Side-chain swaps in a minibinder against a Xenopus tropicalis galectin

The surface covered by the binder lay on a galectin from Xenopus tropicalis and was formed mainly by strands from the two ends of the target chain. It presented a mixture of aliphatic, small hydroxyl-bearing and charged side chains. All structures and binding outcomes described here were computed predictions, and none was checked by experiment.

Target sequence: MDMQPDVKISNLGLHKGHCVEVRGRITKNVNRFAVNLGRDAKNLIMHCNPRFDYSVDKDTIILNAKINDVWGTEQKEPAFPFKAGSETLLIFDFDDCITVHLPDGKEIKFACRFPIDVVNYLDLCGLELTSITVR

Starting sequence of the 63-residue binder: MKKYVKLKDFGVEIEIDSETDFILRVFRTKDGALTFVIPEEAEEPPEVDEDDEELYVLKVKRE

Computed backbone of the complex, before any changes:
Amino acid sequence: MDMQPDVKISNLGLHKGHCVEVRGRITKNVNRFAVNLGRDAKNLIMHCNPRFDYSVDKDTIILNAKINDVWGTEQKEPAFPFKAGSETLLIFDFDDCITVHLPDGKEIKFACRFPIDVVNYLDLCGLELTSITVR
Amino acid sequence: MKKYVKLKDFGVEIEIDSETDFILRVFRTKDGALTFVIPEEAEEPPEVDEDDEELYVLKVKRE
Repeated sequence: MDMQPDVKISNLGLHKGHCVEVRGRITKNVNRFAVNLGRDAKNLIMHCNPRFDYSVDKDTIILNAKINDVWGTEQKEPAFPFKAGSETLLIFDFDDCITVHLPDGKEIKFACRFPIDVVNYLDLCGLELTSITVR
Repeated sequence: MKKYVKLKDFGVEIEIDSETDFILRVFRTKDGALTFVIPEEAEEPPEVDEDDEELYVLKVKRE
């Protein structure tokens, strides 16, 4: 089930060798939130989906990609430095792969599953935007 | 419900679904980073680093 985004940005202009920093407040009583990056809503190079309690997942980060509106294979990560109702910070380095920098300083690597030179699409679901910085 | 903001000077489009008033600030840091900020409370003045270049301030009211 796709989440409805609270924030959408087009023409973001995130090029290889650069990063985007996403700071926001995790909505109270959410069971999951997401940051999506890609070409558009149907072509996501990164779906970063921390799940507090959703489906079979508890306190698990789910990473995936979407190609032509079709989800790929989930990558599950056990780190979970998130608390509902709290502010959080996620940093996405865009290079030959995507590196996710978690609030506790840990890093997750995620392979680019389709060719992309620039990330122009970003959306946020279940996360009240405080700031977005493209470096 | 959706509020649509298009920043002409940068070609960037941002769409925010908000039930409350908000302020969108856009500035470029001294090192070139492009930052979009929505203060938690719309009536508090946003803080700006002295070295940053404020590009845009938009106050969006719920009508």

In each round, a script applied swaps to the best design so far, called the parent sequence, and the variant was compared with that parent. Residues belong to the binder unless identified as the target's.

1. T35Q+V37Q placed two glutamines in the fourth strand of the binder. The starting design had no reliable placement on the target, so no contacts could be assigned to Thr35 or Val37. Predicted affinity was essentially unchanged, and the swaps were not kept. The variant's position was just as uncertain.

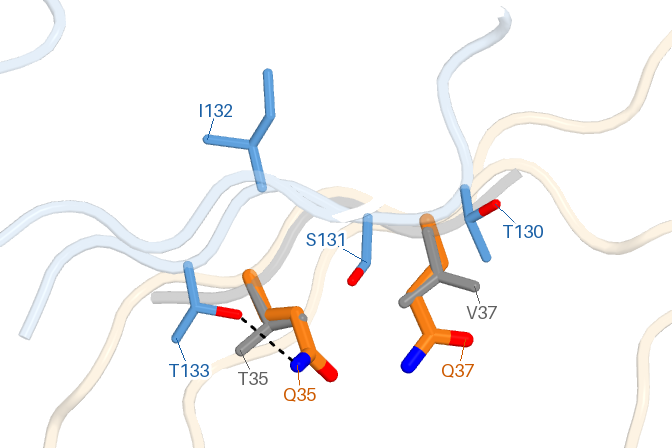
The T35Q+V37Q swaps near target Thr130, Ser131, Ile132 and Thr133, with old side chains in gray, new ones in orange and target residues in blue. The close-ups each come from a single predicted structure, whose polar contacts are dashed; the discussion ignores those that don't recur across predictions.

2. E13R+E15K reversed the charges of two second-strand glutamates, neither of which had a defined partner. Predicted affinity decreased, and the starting design remained the parent sequence. Added positive charge may have been unsuitable near the target's basic residues, but the variant lacked a dependable binding mode in which to check this.

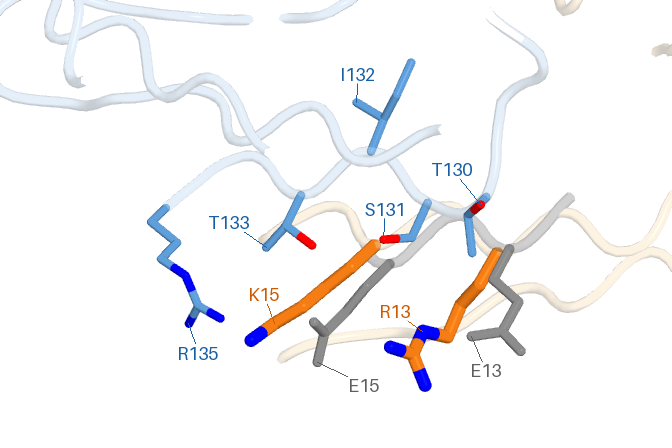
E13R+E15K with target Thr130 to Thr133 and Arg135, the old binder superimposed on the new pose.

3. G11V+I14T put a branched side chain on a loop glycine and made a second-strand isoleucine smaller and more polar. The contacts of both original residues were unknown. The pair was predicted to be damaging and was dropped. Lost loop flexibility or lost hydrophobic surface could have contributed, although the complex was too uncertain to tell.

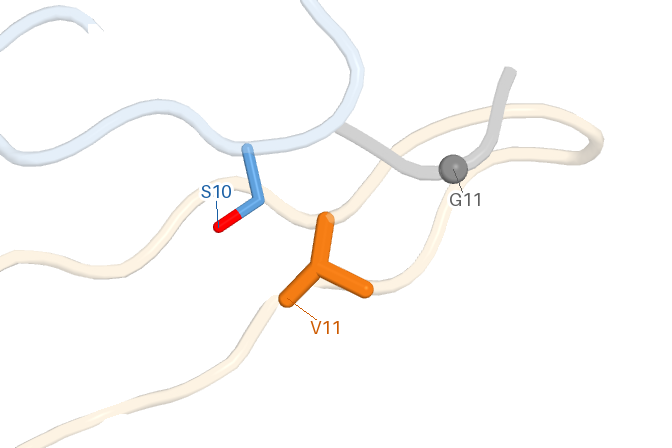
G11V beside target Ser10, with the old binder overlaid on the new pose.

4. E15R+L34I altered Glu15 in the second strand and Leu34 in the fourth, both without assignable contacts. A decrease in predicted affinity followed, and the parent sequence stood. The variant was not convincingly docked either. As in round 2, a basic residue at position 15 accompanied a loss, but neither round tested it alone.

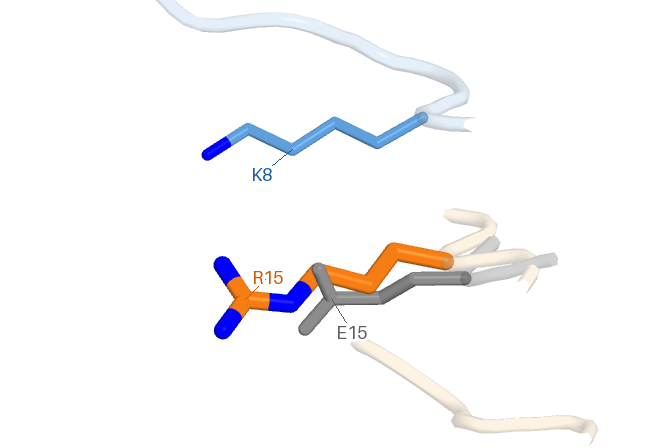
E15R shown with target Lys8.

5. L7V+A33G shortened Leu7 in the first strand and removed the methyl group of Ala33 in the fourth. Neither had an established target partner. Predicted affinity increased, and the variant became the parent sequence. The binder now adopted a well-defined position, with its second and fourth strands hydrogen-bonded to the backbones of the target's N-terminal and C-terminal strands, respectively. Val7 made no consistent contact, and Gly33 only grazed target Val134. The smaller residues may have helped the strands settle into register, but their contributions could not be separated.

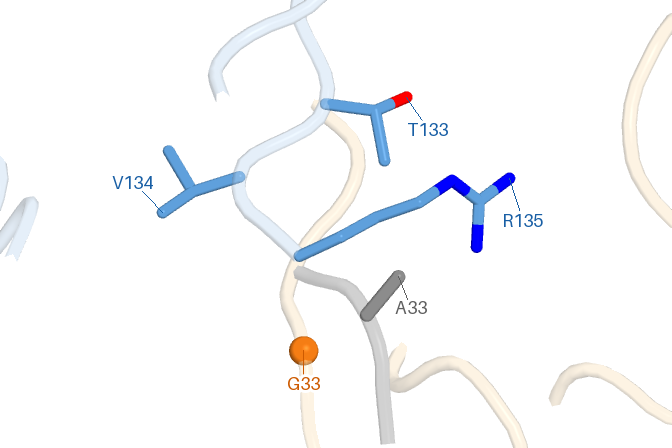
A33G next to target Thr133, Val134 and Arg135.

6. D17A+E47A removed two carboxylates. Asp17, in the second strand, lay against target Asp6 and shared a backbone hydrogen bond with it, whereas the loop residue Glu47 had no regular partner. The swaps were predicted to be tolerated, without a gain, and were not adopted. Ala17 preserved both interactions with target Asp6, suggesting that the pairing did not need the aspartate side chain.

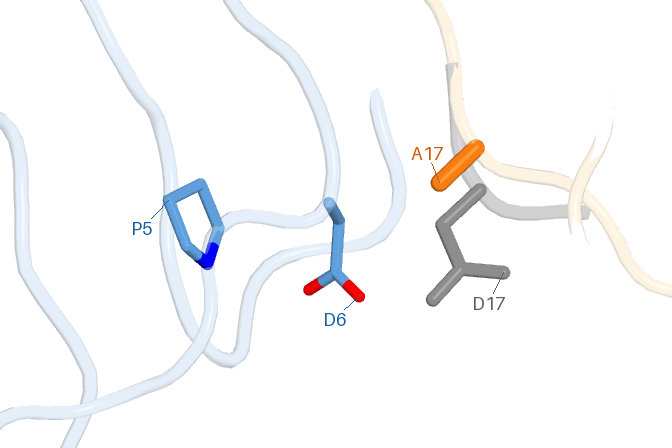
D17A alongside target Pro5 and Asp6.

7. I14D+L34G+F36H replaced three hydrophobic residues in the pairing strands. Ile14 had rested against target Ile9, while Leu34 and Phe36 had formed backbone hydrogen bonds with target Val134 and Ile132, respectively. Predicted affinity decreased sharply, and the variant was rejected. It could no longer be placed reliably on the target. A charge beside a hydrophobic patch, a flexible glycine within a strand and a more polar ring could each have undermined the pairing.

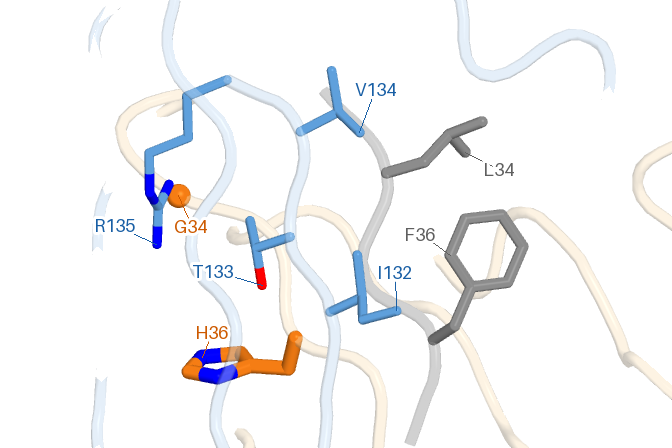
L34G+F36H with target Ile132 to Arg135, the variant superimposed on the earlier design's pose.

8. V12A+T35K changed one residue in each pairing strand. Val12 had lightly brushed target Ile9, Ser10 and Asn11, and Thr35 had both contacted and hydrogen-bonded to target Thr133. The combination was predicted to be advantageous and was carried forward. Ala12 kept faint contact with target Ser10 and Asn11, while Lys35 lay against target Thr133 without the hydrogen bond. That bond was apparently dispensable. The long aliphatic stem of lysine may have covered the threonine well, although the gain could not be assigned to either swap.

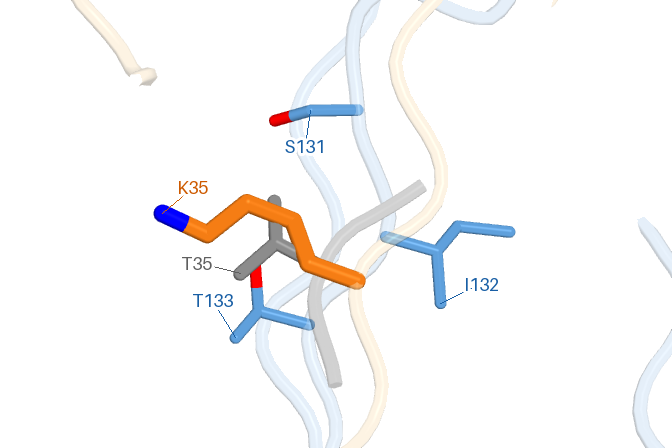
T35K opposite target Ser131, Ile132 and Thr133.

9. D17A+P39S+E47A combined the swaps of round 6 with replacement of a fourth-strand proline. Asp17 had been paired with target Asp6, and neither Pro39 nor Glu47 had persistently touched the target. The three together increased predicted affinity and entered the parent sequence. Ala17 maintained the pairing, while Ser39 and Ala47 found no regular partners. Elsewhere, Lys2 gained a salt bridge to target Asp6, and Glu40 lost one to target Arg25. Comparison with round 6 pointed to P39S, perhaps through relief of a backbone constraint, but the parent had changed in between, so the test was not clean.

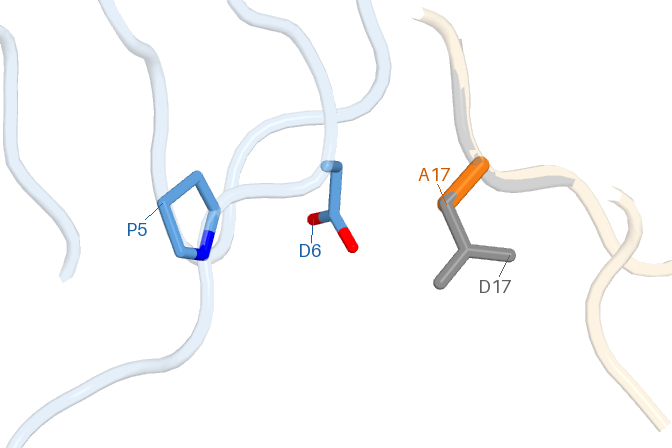
The D17A swap with target Pro5 and Asp6.

10. I38L+P46K+E54L involved one interface residue, Ile38, which had sat against target Leu129 and bonded through its backbone to target Thr130. Pro46, in a loop, and Glu54, in the fifth strand, had no lasting contacts. Predicted affinity increased, and all three swaps were retained. Leu38 reproduced the isoleucine's interactions, Lys46 just reached target Glu87 and Thr130, and Leu54 remained outside the interface. A weak attraction between the lysine and the target glutamate was possible, but the contacts offered little explanation.

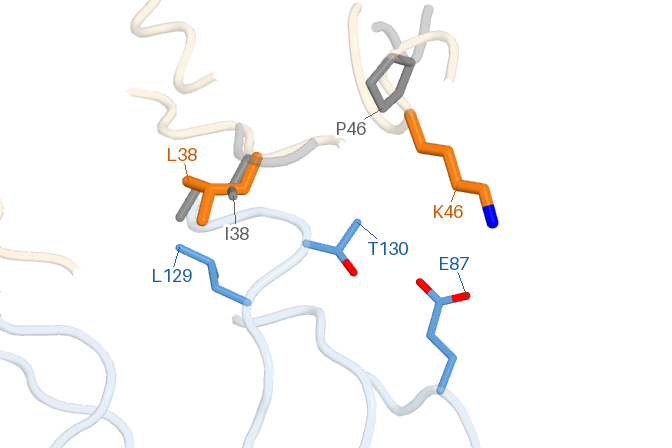
I38L+P46K with target Glu87, Leu129 and Thr130.

11. A17K+L38Q introduced long polar side chains where Ala17 had paired with target Asp6 and Leu38 had met target Leu129 and Thr130. There was little net effect on predicted affinity, so the parent sequence was kept. Both new residues preserved the existing interactions. In addition, the Gly11 backbone bonded to target Asn11, and Ile16 contacted target Val7. Positions 17 and 38 thus seemed to act largely through their main chains, leaving some freedom in the side chain.

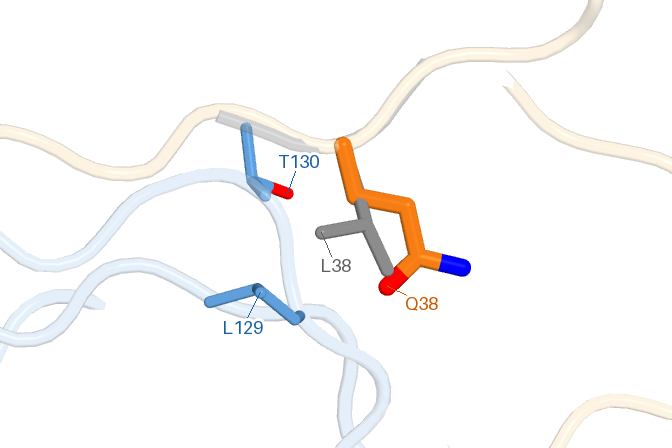
L38Q beside target Leu129 and Thr130.

12. G11L+K35T enlarged the loop glycine that had skimmed target Asn11 and restored threonine where Lys35 had lain along target Thr133. This variant was predicted to be damaging and was discarded. Leu11 made only marginal contact with target Asn11. Thr35 regained its hydrogen bond and Asp31 formed a salt bridge with target Arg135, but Phe36 lost contact with target Ile9. Both rounds that replaced Gly11 fared worse, consistent with a turn that needs glycine, although round 8 also allowed a preference for Lys35.

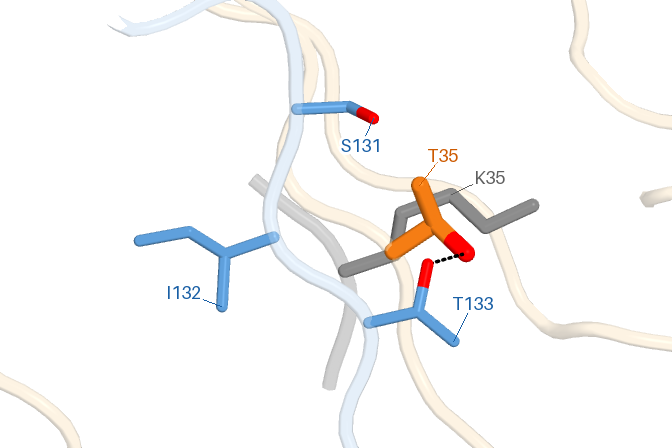
K35T near target Ser131, Ile132 and Thr133.

13. A12H+A17Q enlarged two second-strand alanines. Ala12 had been in contact with target Asn11, and Ala17 had paired with target Asp6. The result was a large decrease in predicted affinity, and neither swap was kept. Gln17 held the pairing, His12 leaned on target Leu12, and Asp31 again bridged to target Arg135, but Phe36 lost its packing against target Ile9 and Ile132. Because position 17 had accepted aspartate and lysine, the histidine was the likelier cause, perhaps by nudging the binder away from the hydrophobic patch.

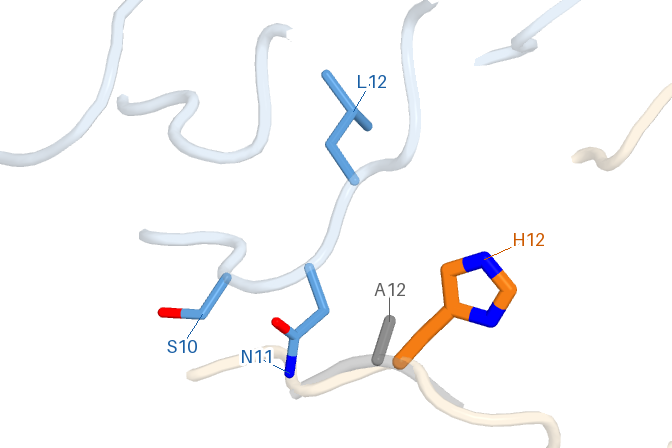
A12H with target Ser10, Asn11 and Leu12.

14. D9T+F10Q changed Asp9 at the end of the first strand and Phe10 in the adjoining loop, neither of which had steadily engaged the target. The swaps were predicted to be advantageous and defined a new parent sequence. Thr9 and Gln10 also lay outside the interface, so any effect was probably indirect, perhaps through the shape of the turn. The salt bridge from Asp31 to target Arg135 appeared, but its presence in rounds 12 and 13 showed that it did not ensure a gain.

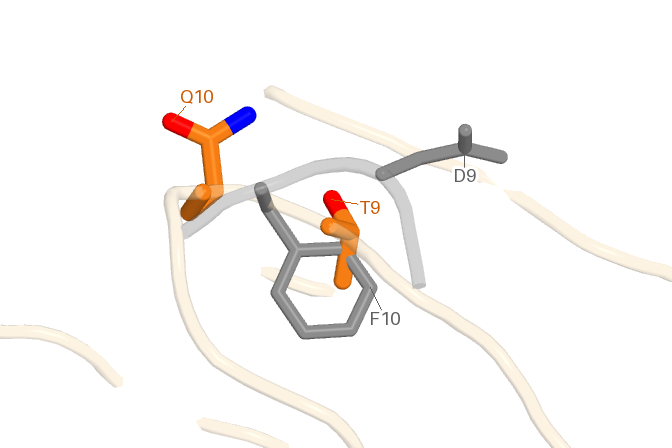
D9T+F10Q, with no target residue near enough to be drawn.

15. A12V+A42G returned valine to position 12 and placed a glycine in a loop. Ala12 had been in glancing contact with target Ile9, Ser10 and Asn11, and Ala42 had no stable partner. Predicted affinity increased, and both swaps were carried forward. Val12 touched the same residues just as lightly, Gly42 made no regular contact, and Phe36 no longer rested on target Ile9. These contacts did not explain the gain. Swaps in both directions between alanine and valine had now accompanied improvements, suggesting that either fitted position 12.

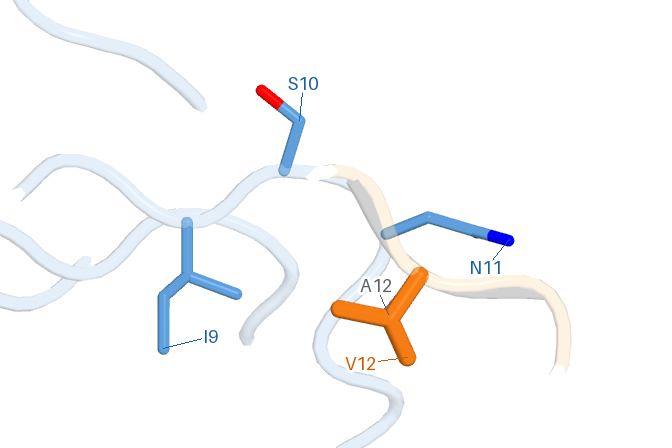
A12V alongside target Ile9, Ser10 and Asn11.

16. Y4K+F27Y+L38V affected a loop and two strands. Tyr4 had lain against target Pro5 and Lys8 and hydrogen-bonded to the backbone of that proline. Phe27, in the third strand, had been outside the interface, and Leu38 had paired with target Thr130. The set was predicted to be tolerated but did not displace the parent sequence. Lys4 lost the tyrosine's contacts, and Lys2 lost its bond to the backbone of target Gln4. Val38 kept the pairing and added contact with target Leu129. Either the changes offset one another or the tyrosine contributed little.

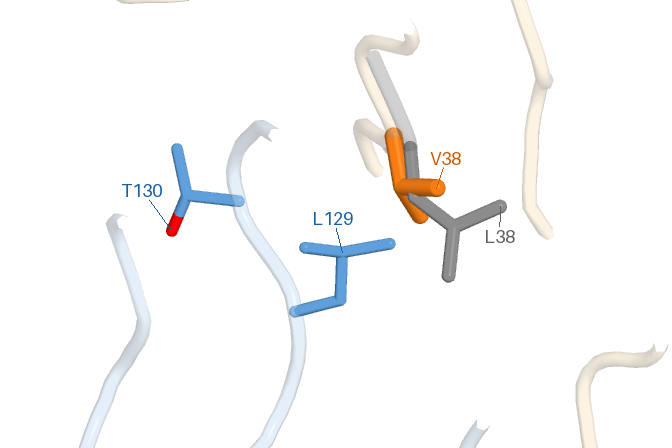
L38V next to target Leu129 and Thr130.

17. E15K+I16F+F36A altered the middle of both pairing strands. Glu15 had engaged target Lys8 through a backbone hydrogen bond, close packing and a salt bridge. Ile16 had only grazed target Asp6, and Phe36 had paired with target Ile132. The combination was predicted to be severely damaging and was rejected. No trustworthy binding mode remained. Repulsion between Lys15 and target Lys8 would agree with rounds 2 and 4, but crowding by Phe16 or a cavity left by the Phe36 ring could also have been responsible.

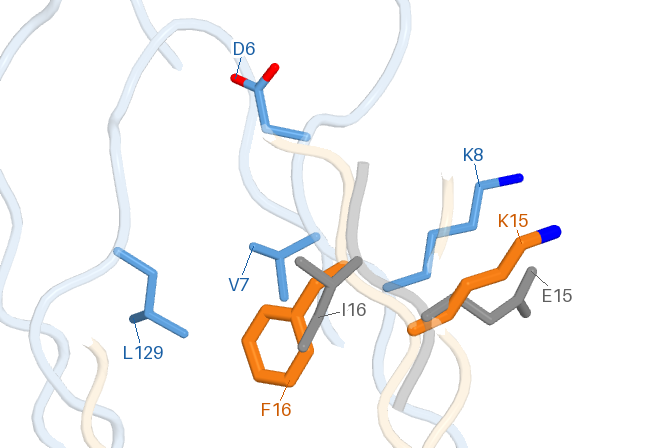
E15K+I16F with target Asp6, Val7, Lys8 and Leu129.

18. V26A+A47G trimmed Val26, a third-strand residue with no sustained target contact, and Ala47, which had skirted target Arg23, Thr130 and Ser131. Predicted affinity stayed about level, and the swaps were set aside. Neither new residue consistently reached the target, and Ile14 lost contact with target Val7. The light contacts of the loop therefore appeared to matter little.

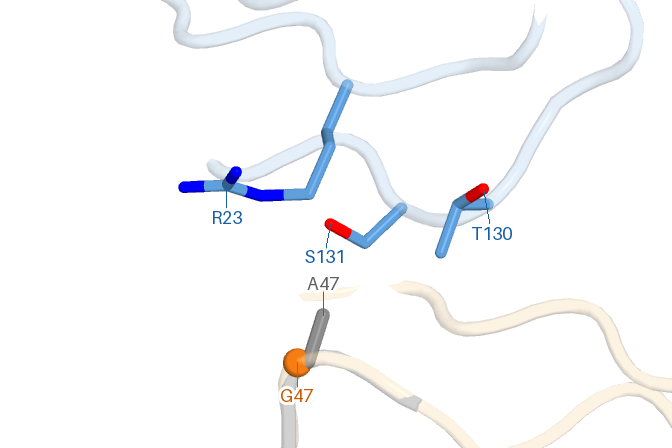
A47G near target Arg23, Thr130 and Ser131.

19. A17G+L34A reduced two side chains in the pairing strands. Ala17 had been backbone-bonded to target Asp6 and had lain against it, while Leu34 had been backbone-bonded to target Val134. Predicted affinity decreased steeply, and the parent sequence was retained. Both backbone bonds survived, but Gly17 lost the packing against target Asp6. Contacts from Lys2, Tyr4 and Ile14 to target Gln4, Lys8 and Val7, respectively, were also lost. Glycine may have loosened the second strand, and removal of the leucine may have weakened hydrophobic support for the fourth. Backbone pairing alone appeared insufficient.

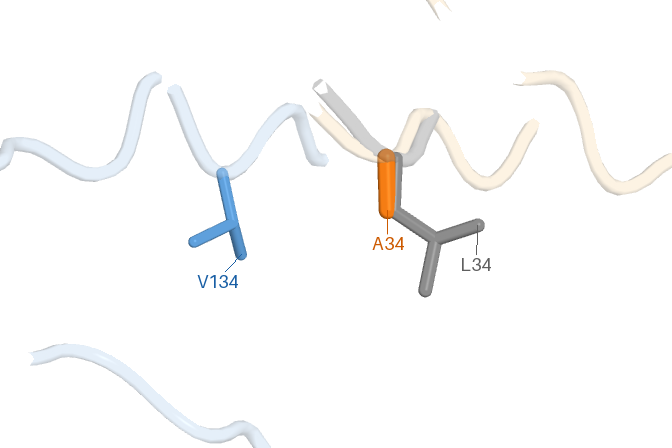
L34A opposite target Val134.

The best design overall was the one produced in round 15. It carried L7V+D9T+F10Q+D17A+A33G+T35K+I38L+P39S+A42G+P46K+E47A+E54L, with position 12 back at its original valine. Its predicted affinity was far above that of the starting design, and its interface was modelled with confidence.

Final sequence: MKKYVKVKTQGVEIEIASETDFILRVFRTKDGGLKFVLSEEGEEPKAVDEDDELLYVLKVKRE

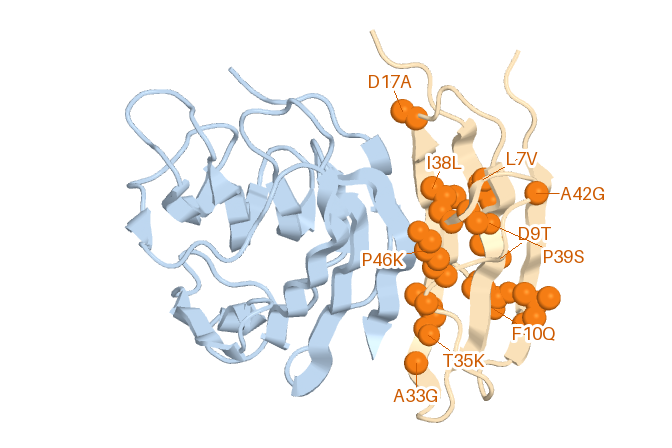
The whole final complex, with the target in pale blue, the binder in pale orange and side chains that differ from the start as orange spheres.

Taken together, the predictions favored a binder that paired its backbone with both terminal strands of the target. Binder positions 13, 15 and 17 bonded to target Ser10, Lys8 and Asp6, and positions 34, 36 and 38 bonded to target Val134, Ile132 and Thr130. The favored side chains were a hydrophobic Ile14 against target Val7 and Ile9, an acidic Glu15 facing target Lys8, and bulky hydrophobic residues at 34 and 36. Lys35 lay along target Thr133, and salt bridges from Lys2 and Asp31 to target Asp6 and Arg135 flanked the pairing. Tyr4 covered target Pro5 and Lys8 but seemed replaceable, while Lys46 ended near the like charge of target Arg25 and was of doubtful value.

The predictions also favored glycine at 11, alanine or valine at 12, and the Val7 and Gly33 pair with which a defined interface first appeared. Position 38 accepted aliphatic residues or glutamine, and position 17 accepted alanine, aspartate or lysine. Because swaps always came in groups, the features to avoid were inferred rather than isolated: positive charge at 15, polar residues at 14, added bulk at 11, histidine at 12, glycine at 17, and loss of hydrophobic bulk at 34 or 36.